# Editing an antibody Fv against phosphocarrier protein HPr

The target was phosphocarrier protein HPr from Bacillota.

Target sequence: MVEQNVIVKNETGLHARPAASLVQFVKNFDGKVELIKDGKTANAKSIFNVMALGISQDTEVTVRLDGENEEENLKKLVEFIENLED

Starting Fv, with heavy (HC) and light (LC) chains each numbered sequentially: VH: EVQLVQSGAEVKKPGSSVKVSCKASGYTFTDYSMHWVRQAPGQGLEWIGEIFATNGVTNYNQKFKDRATLTVDKSTSTAYMELSSLRSEDTAVYYCARMDLDDNYYTPLGIWGQGTLVTVSS VL: DIQMTQSPSSVSASVGDRVTITCKASQGDYKFLAWYQQKPGKSPKLLIYAAGNLHSGVPSRFSDSGSGTDFTLTISSLQPEDFATYFCQQLFSPSYTFGGGTKVEIK

Predicted structure:
């Protein structure tokens, strides 16, 4: 299990299209993929869970992976989130 | 059958508050978000905000964030919209609407309540 | 916030006419657009969402299209029950803005 903090920088945060893009990016990752904010945990493979976190621009979130290739996948996901566009 | 049933019409004085209820039935209340939309007489639709019934997380239209409060009561499957410091321009029909999730990544408003007329006059 | 400019504000048409309604977004994506129909005294009814998906029970005479930030609702052959007001909505980002509406009236 690995985790890292990342700041969501895009103007709309993890709402609507950016949330959908994130879910599509991780849907085939092995194991658990989670976003954590303010003690609330979301399954990153569920668009409802991601949107329910209410993540806006400049919010720091924790990305947590537990599965095969978790270290490689963490790097990919952190980069994906850092480069999110609206 | 999925239904959203709203509380009855209200007449309010300027400066007061109103709280509109929206009782949901026919689905698992905590699996969806509830949106609130208003329509002034003869005018278009205006989004007020949304609340996720599972955890109480809210998103507000910036225009309303200082006056609108969205809440849920999970035990009665009821969503509430409270609007404070009422003005005559707040006279409108207020709707609750459920976000309609499917397997895709978009969120249309597929189920609507019948609307609640709130009239603000002296 | 994303601005939605809907045109025309009204159109007078006859049964059987082809009616076209346009929404222009300051920023948008056709996959995150919805269209609604509203009759006087009634709640809005979802027509089309997510790049051309007709909501359950919506007749095939309703269609939409999108290119960039320009979106169009078309009624191919207007029926008596289609006289209503139509709204677009962007679902791209909060505040999920609606267009100003288009009233389709009998001529």
């Amino acid at each position: 299990m690995v985790e890292q903090n990342v700041i969501v920088k895009n103007e709309t945060g993890l709402h609507a299209r950016p949330a959908a893009s994130l879910v599509q990016f991780v849907k085939n990752f092995d194991g658990k993929v989670e976003l954590i904010k303010d003690g609330k945990t979301a399954n990153a493979k569920s668009i409802f869970n991601v949107m329910a976190l209410g993540i806006s621009q400049d919010t720091e979130v924790t990305v947590r992976l537990d599965g095969e290739n978790e270290e490689e996948n963490l790097k990919k996901l952190v980069e994906f989130i850092e480069n999110l566009e609206d | 059958e999925v239904q959203l049933v709203q509380s009855g019409a209200e007449v309010k004085k300027p400066g007061s508050s109103v709280k509109v209820s929206c009782k949901a039935s026919g689905y698992t209340f905590t699996d969806y978000s509830m949106h609130w939309v208003r329509q002034a007489p003869g005018q278009g639709l205006e989004w007020i905000g949304e609340i996720f019934a599972t955890n109480g997380v809210t998103n507000y239209n910036q225009k309303f964030k200082d006056r609108a409060t969205l809440t849920v009561d999970k035990s009665t499957s009821t969503a509430y919209m409270e609007l404070s410091s009422l003005r005559s321009e707040d006279t409108a029909v207020y709707y609750c609407a459920r976000m309609d999730l499917d397997d895709n990544y978009y969120t249309p408003l597929g189920i609507w309540g019948q609307g609640t007329l709130v009239t603000v006059s002296s | 916030d994303i601005q939605m400019t809907q045109s025309p504000s009204s159109v007078s048409a006859s049964v059987g006419d082809r009616v076209t309604i346009t929404c222009k977004a300051s920023q948008g994506d056709y996959k995150f657009l919805a269209w609604y129909q509203q009759k006087p005294g009634k709640s809005p009814k979802l027509l089309i969402y997510a790049a051309g998906n007709l909501h359950s029970g919506v007749p095939s005479r309703f269609s939409d299209s999108g290119s960039g930030t320009d979106f169009t609702l078309t009624i191919s052959s207007l029926q008596p029950e289609d006289f209503a007001t139509y709204f677009c909505q962007q679902l791209f980002s909060p505040s999920y803005t609606f267009g100003g509406g288009t009233k389709v009236e009998i001529k």

Every structure and binding outcome here came from computation, and nothing was measured.

## 1. HC V57I, LC F32W

With HC V57I and LC F32W, predicted binding was weaker than for the starting design. HC V57 in CDR-H2 had grazed HPr A52, L53 and G54, while LC F32 in CDR-L1 had rested against HPr A16 and R17. The bulkier replacements may have fitted poorly, but the variant could not be placed reliably enough to tell.

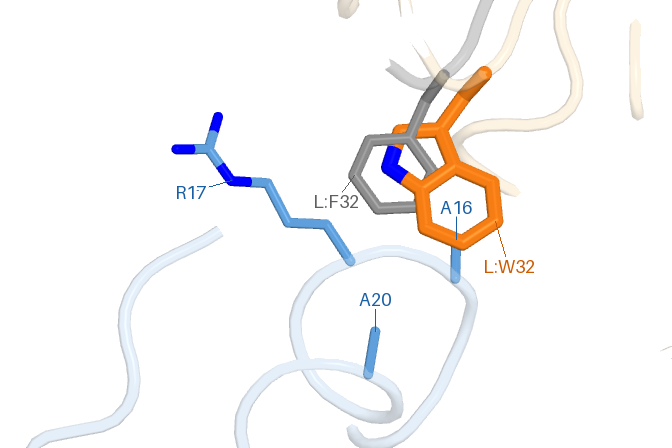
LC F32W near HPr A16, R17 and A20, with the old side chain gray, the new one orange and target residues blue. Only one of the repeated predictions is pictured each time, with dashes for its possible hydrogen bonds; some don't hold up in repeat predictions, and the text doesn't count them.

## 2. HC V57N, HC T107L

HC V57N with HC T107L was computed to be favorable, making this the current lead. Where valine had made only glancing contact, HC N57 hydrogen-bonded to the backbone of HPr A52 and L53. In CDR-H3, HC L107 packed against HPr M51, whereas threonine had lacked a steady partner. Pairing an amide with exposed backbone and pairing leucine with methionine both made chemical sense, and either could have helped.

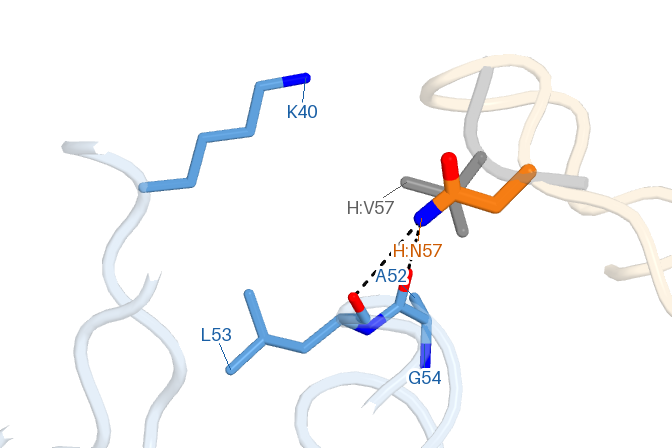
HC V57N beside HPr K40, A52, L53 and G54.

## 3. HC F52N, HC T54H, HC M99Q, HC L107S

After HC F52N, T54H, M99Q and L107S, the modelled interaction got much weaker. HC F52 had covered HPr F48, M51 and A52, and HC L107 had also met that methionine. Making both polar probably stripped cover from this hydrophobic patch, though no trustworthy pose emerged to confirm it.

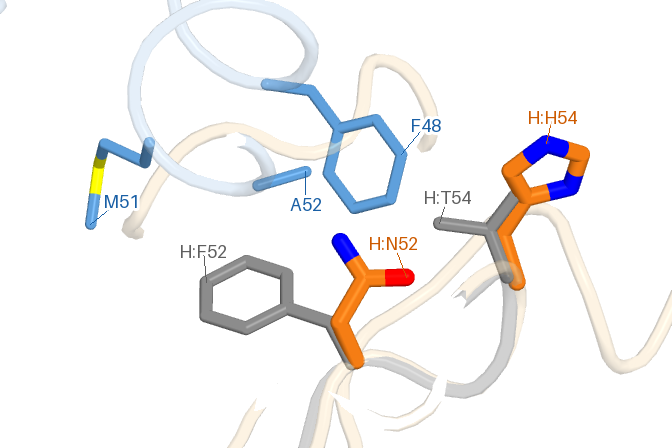
HC F52N and T54H, laid onto the earlier pose, near HPr F48, M51 and A52.

## 4. HC Y105W, LC D29Q

The variant carrying HC Y105W and LC D29Q was predicted to bind more weakly. Tryptophan kept the contacts with HPr A20 and I47 and exchanged V23 for Q24. Neutral LC Q29 lost the aspartate's salt bridge to HPr R17, and LC F92 left that arginine while picking up HPr T12. The looser hold on the arginine seemed the likelier cause.

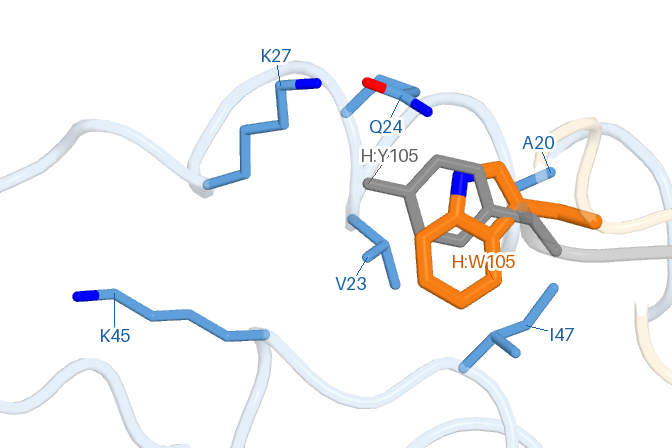
HC Y105W among HPr A20, V23, Q24 and I47.

## 5. HC T54D, HC L107V, LC F92Y, LC Y96F

Combining HC T54D and L107V with LC F92Y and Y96F was computed to be unfavorable. The Fv adopted a different pose, in which the shorter HC V107 no longer reached HPr M51. LC residue 92 left HPr R17 and D86, and LC residue 96 moved from HPr A16 to I47 and F48. So much rearrangement obscured the role of any one edit.

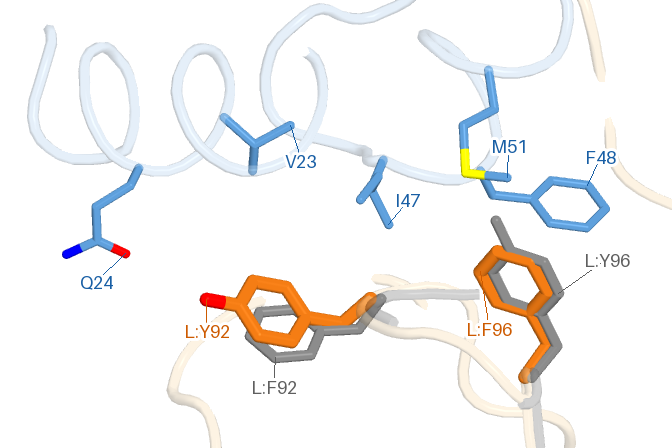
LC Y96F and F92Y near HPr Q24, I47 and F48, with the old binder laid onto the new pose.

## 6. HC T54N, LC L33F, LC F92Y

HC T54N, LC L33F and LC F92Y left predicted binding about the same, and the edits were dropped. HC N54 gained packing against HPr F48, but LC Y92 only skimmed HPr H15 to R17, where phenylalanine had packed against R17 and D86. HC N57 also lost its bond to HPr L53, so gains and losses may have cancelled. LC residue 33 stayed out of contact.

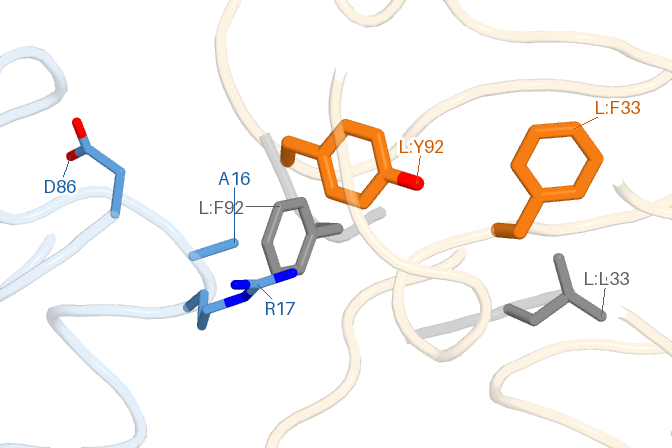
LC F92Y and L33F with HPr A16, R17 and D86.

## 7. HC T30V, HC N59D

Predicted binding was weaker with HC T30V and N59D. Both original residues were peripheral, brushing HPr F48 and H15 respectively. Their replacements brushed HPr R17 and K27 in a different pose. Such faint contacts explained neither the move nor the loss.

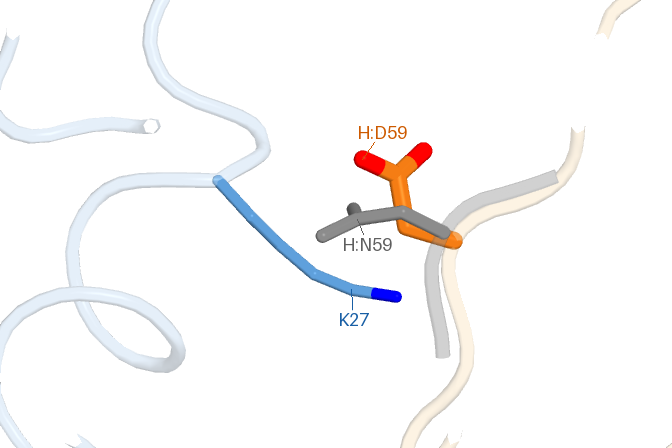
HC N59D near HPr K27, with the old binder laid onto the new pose.

## 8. LC F32M, LC P94Y

LC F32M and P94Y made the modelled interaction weaker. The pose shifted, and LC M32 lay against HPr A16 instead of R17 and A20. In CDR-L3, LC Y94 lost the proline's contact with HPr H15. A flat ring may have suited the arginine better than methionine did, and tyrosine may have been too large beside the histidine.

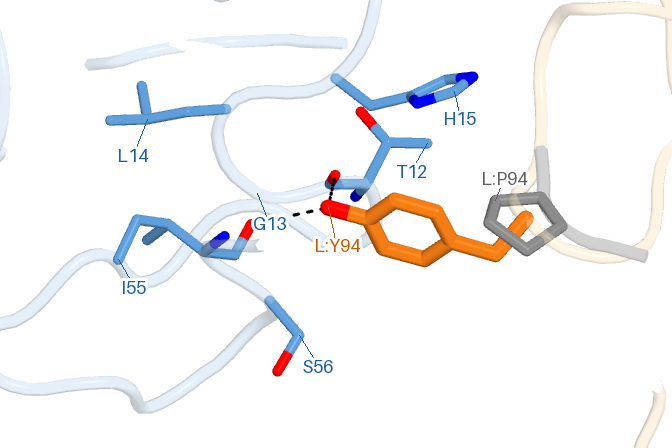
LC P94Y near HPr T12 through H15, with the old binder laid onto the new pose.

## 9. HC L101D, HC D103E, LC S93G, LC P94S

With HC L101D and D103E plus LC S93G and P94S, the Fv was predicted to bind more tightly and became the current lead. The edited residues changed little directly: LC S94 kept HPr H15, LC G93 and HC D101 made light contacts, and HC E103 had no steady partner.

Elsewhere, HC Y32 gained HPr F48, HC M99 gained HPr M51, and HC D102 hydrogen-bonded to HPr S46. Some contacts disappeared, including HC F52 against HPr F48. The benefit may therefore have come from how the loops settled.

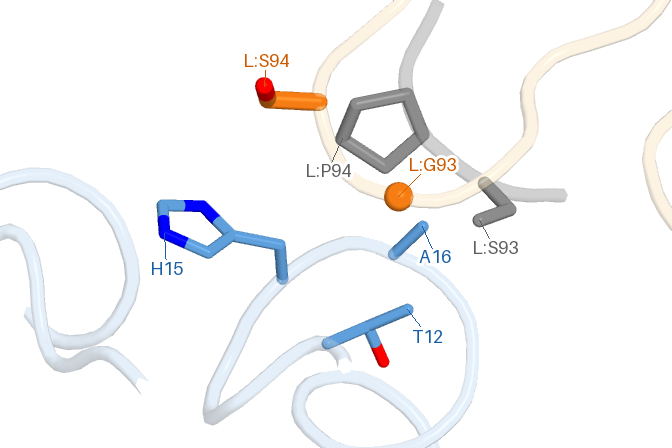
LC S93G and P94S beside HPr T12, H15 and A16.

## 10. HC Y32S, HC N55D, HC Y105L, LC G93Y

HC Y32S, N55D and Y105L with LC G93Y were computed to be strongly unfavorable. HC S32 hardly reached HPr F48, and HC D55 traded a hydrogen bond to the HPr A52 backbone for a salt bridge with HPr K40. HC L105 retained the tyrosine's partners. LC Y93 reached HPr E11 and T12, but LC Q90 lost its bond to HPr R17. New contacts at the rim apparently did not compensate for central losses.

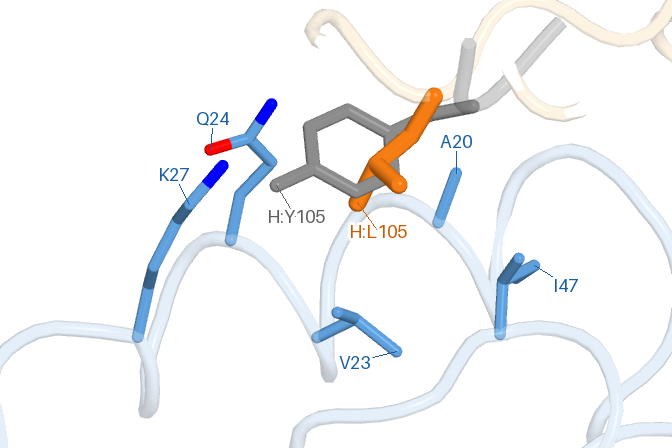
HC Y105L among HPr V23, Q24 and I47.

## 11. HC D100Q, HC Y106L, LC G28Q, LC D29Y

Introducing HC D100Q and Y106L with LC G28Q and D29Y made predicted binding far weaker. None of the new side chains held a steady contact. The salt bridge from LC D29 to HPr R17 vanished, as did the hydrogen bond from HC Y106 to HPr Q24. As in variant 4, this suggested that the aspartate mattered, without isolating it.

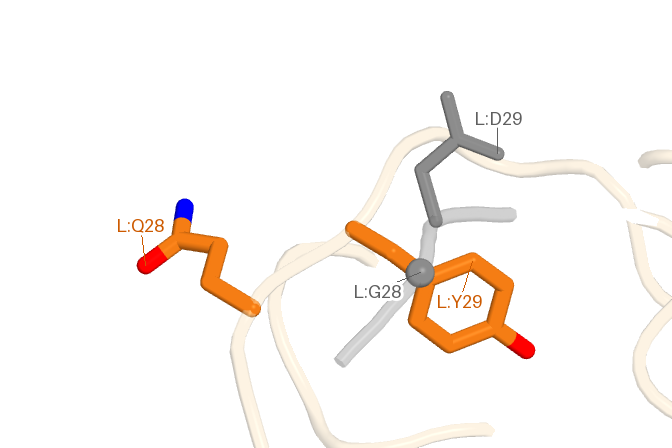
LC D29Y and G28Q, with the old binder laid onto the new pose and no target residue close enough to draw.

## 12. HC Y105G, HC P108Y, LC Y30R

With HC Y105G, HC P108Y and LC Y30R, the modelled interaction got stronger, and this became the current lead. Glycine gave up the tyrosine's packing against HPr V23, Q24 and I47, and neither of the other positions engaged the target. However, HC S33 now met HPr F48, and HC D101 met HPr I47 and F48, while HC M99 and D102 lost contacts. A more flexible CDR-H3 may have fitted the hydrophobic patch more closely.

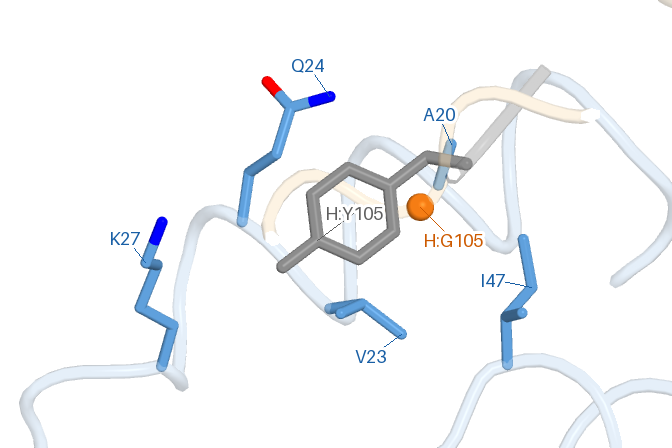
HC Y105G near HPr A20, V23, Q24 and I47.

## 13. LC F92Y, LC Y96L

The pair LC F92Y and Y96L was computed to be favorable and joined the current lead. LC residue 92 moved from HPr R17 to T12. LC L96 relinquished HPr A16, which LC F32 picked up. HC N55 added packing against HPr A52, and HC E103 formed a backbone hydrogen bond to HPr Q24, although HC N104 and Y106 each lost a hydrogen bond. LC F92Y had also appeared in variants 5 and 6 without a gain, so any benefit from it probably depended on context.

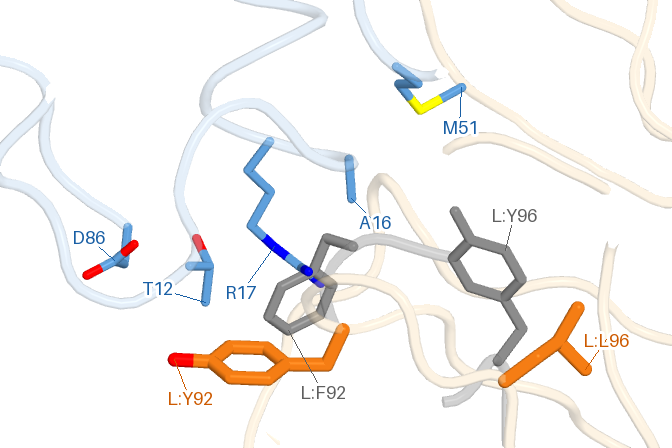
LC F92Y and Y96L with HPr T12, A16 and R17.

## 14. HC S33F, HC T54L

Given HC S33F and T54L, the Fv was predicted to bind much more weakly. HC F33 spread across HPr F48, M51 and A52, where serine had met only F48, and HC L54 found no partner. Meanwhile HC F52 lost HPr M51, and HC N55 lost both its bond and its packing at HPr A52. The added ring may have crowded CDR-H2 off its site.

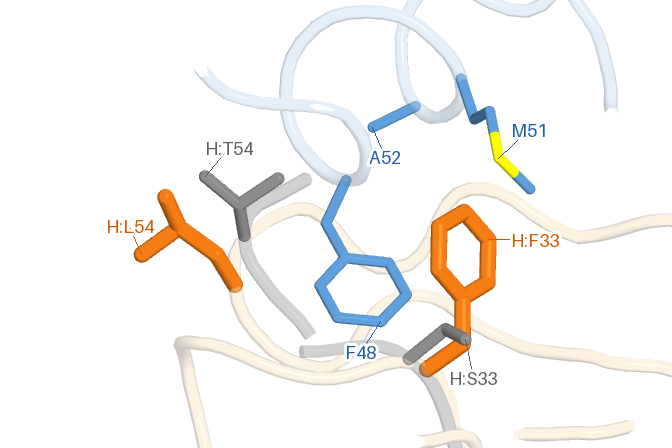
HC S33F and T54L near HPr F48, M51 and A52.

## 15. HC D31E, HC F52N, HC G105Y, LC Y92F

For HC D31E, F52N and G105Y with LC Y92F, predicted binding was much weaker. HC N52 replaced packing against HPr M51 and A52 with a hydrogen bond to the M51 backbone. HC Y105 reached HPr V23, Q24 and K27, and LC F92 returned to HPr R17, but HC S33 lost HPr F48. Together with variant 3, this pointed toward keeping the ring at HC position 52.

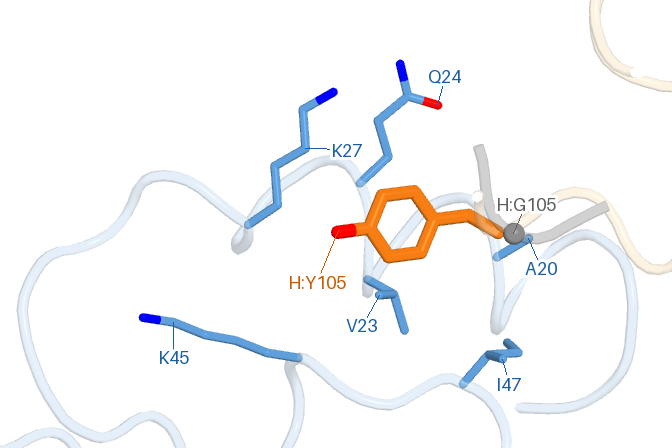
HC G105Y among HPr V23, Q24, K27 and I47.

## 16. HC D101L, LC S94P

The reversions HC D101L and LC S94P made the modelled interaction far weaker. Both positions kept their partners, HPr I47 and F48 for the former and HPr H15 for the latter. The losses lay elsewhere: the LC D29 salt bridge, LC F32 against HPr A16, and the HC E103 bond to HPr Q24. An effect on loop shape seemed plausible, since proline restricts the backbone, but neither edit was tested alone.

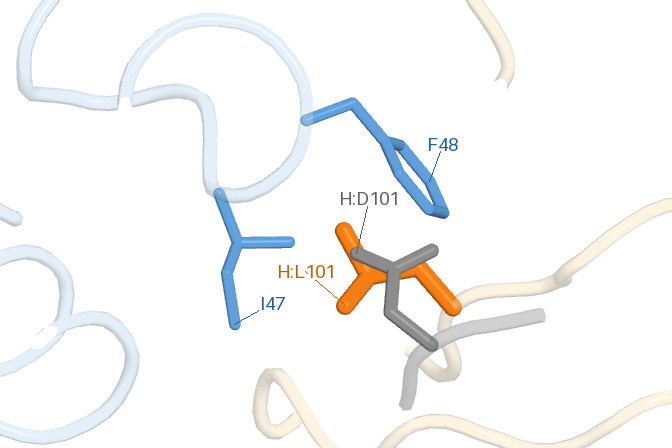
HC D101L against HPr I47 and F48.

## 17. HC D101Y, HC G105Y

With HC D101Y and G105Y, predicted binding was essentially unchanged, and the current lead stood. HC Y101 kept HPr I47 and F48, while HC Y105 packed broadly across HPr A20, V23, Q24 and I47. That extra surface may have been offset by lost hydrogen bonds, from HC E103 to HPr Q24 and from LC Q90 and L91 to HPr R17.

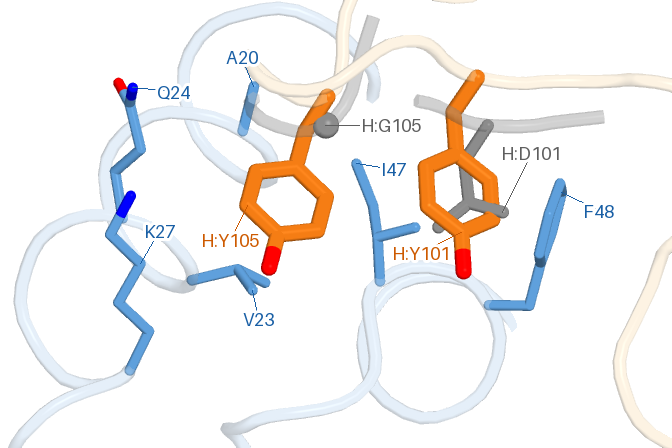
HC G105Y and D101Y with HPr A20, V23, Q24, I47 and F48.

## 18. HC D31E, HC T54N, HC D101Y

HC D31E, T54N and D101Y were together computed to be roughly neutral and were not kept. HC E31 stayed marginal, and HC Y101 again covered HPr I47 and F48. HC N54 gained HPr F48 as HC Y32 and S33 lost it, which suggested that packing had merely been redistributed.

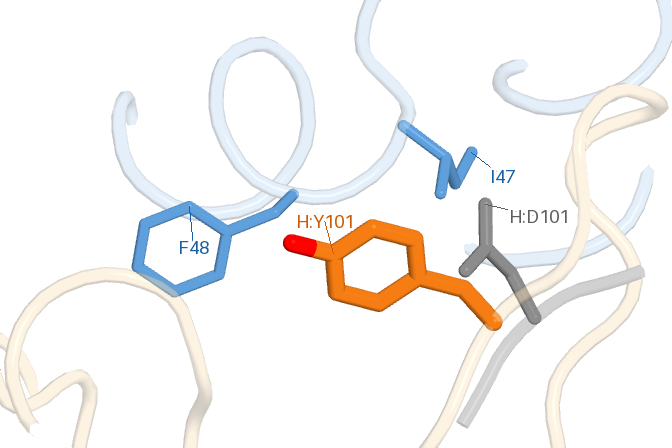
HC D101Y beside HPr I47 and F48.

## The final design and what HPr wants

Variant 13 was the best overall and was predicted to bind far more tightly than the start, with a confidently modelled interface. It carried HC V57N, L101D, D103E, Y105G, T107L and P108Y, plus LC Y30R, F92Y, S93G, P94S and Y96L.

Final sequence: VH: EVQLVQSGAEVKKPGSSVKVSCKASGYTFTDYSMHWVRQAPGQGLEWIGEIFATNGNTNYNQKFKDRATLTVDKSTSTAYMELSSLRSEDTAVYYCARMDDDENGYLYLGIWGQGTLVTVSS VL: DIQMTQSPSSVSASVGDRVTITCKASQGDRKFLAWYQQKPGKSPKLLIYAAGNLHSGVPSRFSDSGSGTDFTLTISSLQPEDFATYFCQQLYGSSLTFGGGTKVEIK

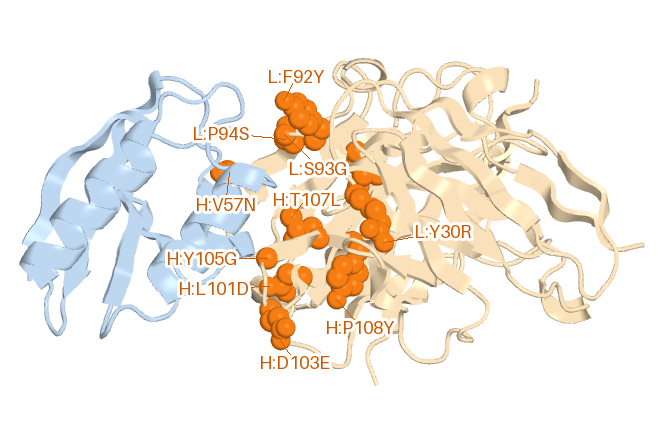
The final complex, with HPr pale blue, the Fv pale orange and side chains that differ from the start as orange spheres.

Because edits always came in groups, preferences at single positions remained inferences. The predictions favored hydrophobic cover over HPr I47, F48, M51 and A52, supplied by rings at HC 32 and 52, methionine at HC 99 and leucine at HC 107. Alongside these, they favored asparagines at HC 55 and 57, bonded to the HPr A52 backbone. HC 101 accommodated aspartate or tyrosine, and glycine sufficed at HC 105, with the neighboring CDR-H3 residues making backbone hydrogen bonds to HPr Q24.

Around HPr R17, the predictions favored an acid at LC 29, phenylalanine at LC 32 and hydrogen bonds from LC Q90 and L91. Nearby, LC Y92 met HPr T12, and small residues suited LC 93 and 94 beside HPr H15.

The changes to avoid, by these predictions, were removing the LC 29 charge, putting small polar residues in place of the hydrophobic cover, and adding bulk at HC 33, LC 93 or LC 94. Extra contacts from a larger side chain repeatedly brought no predicted gain when established ones were lost.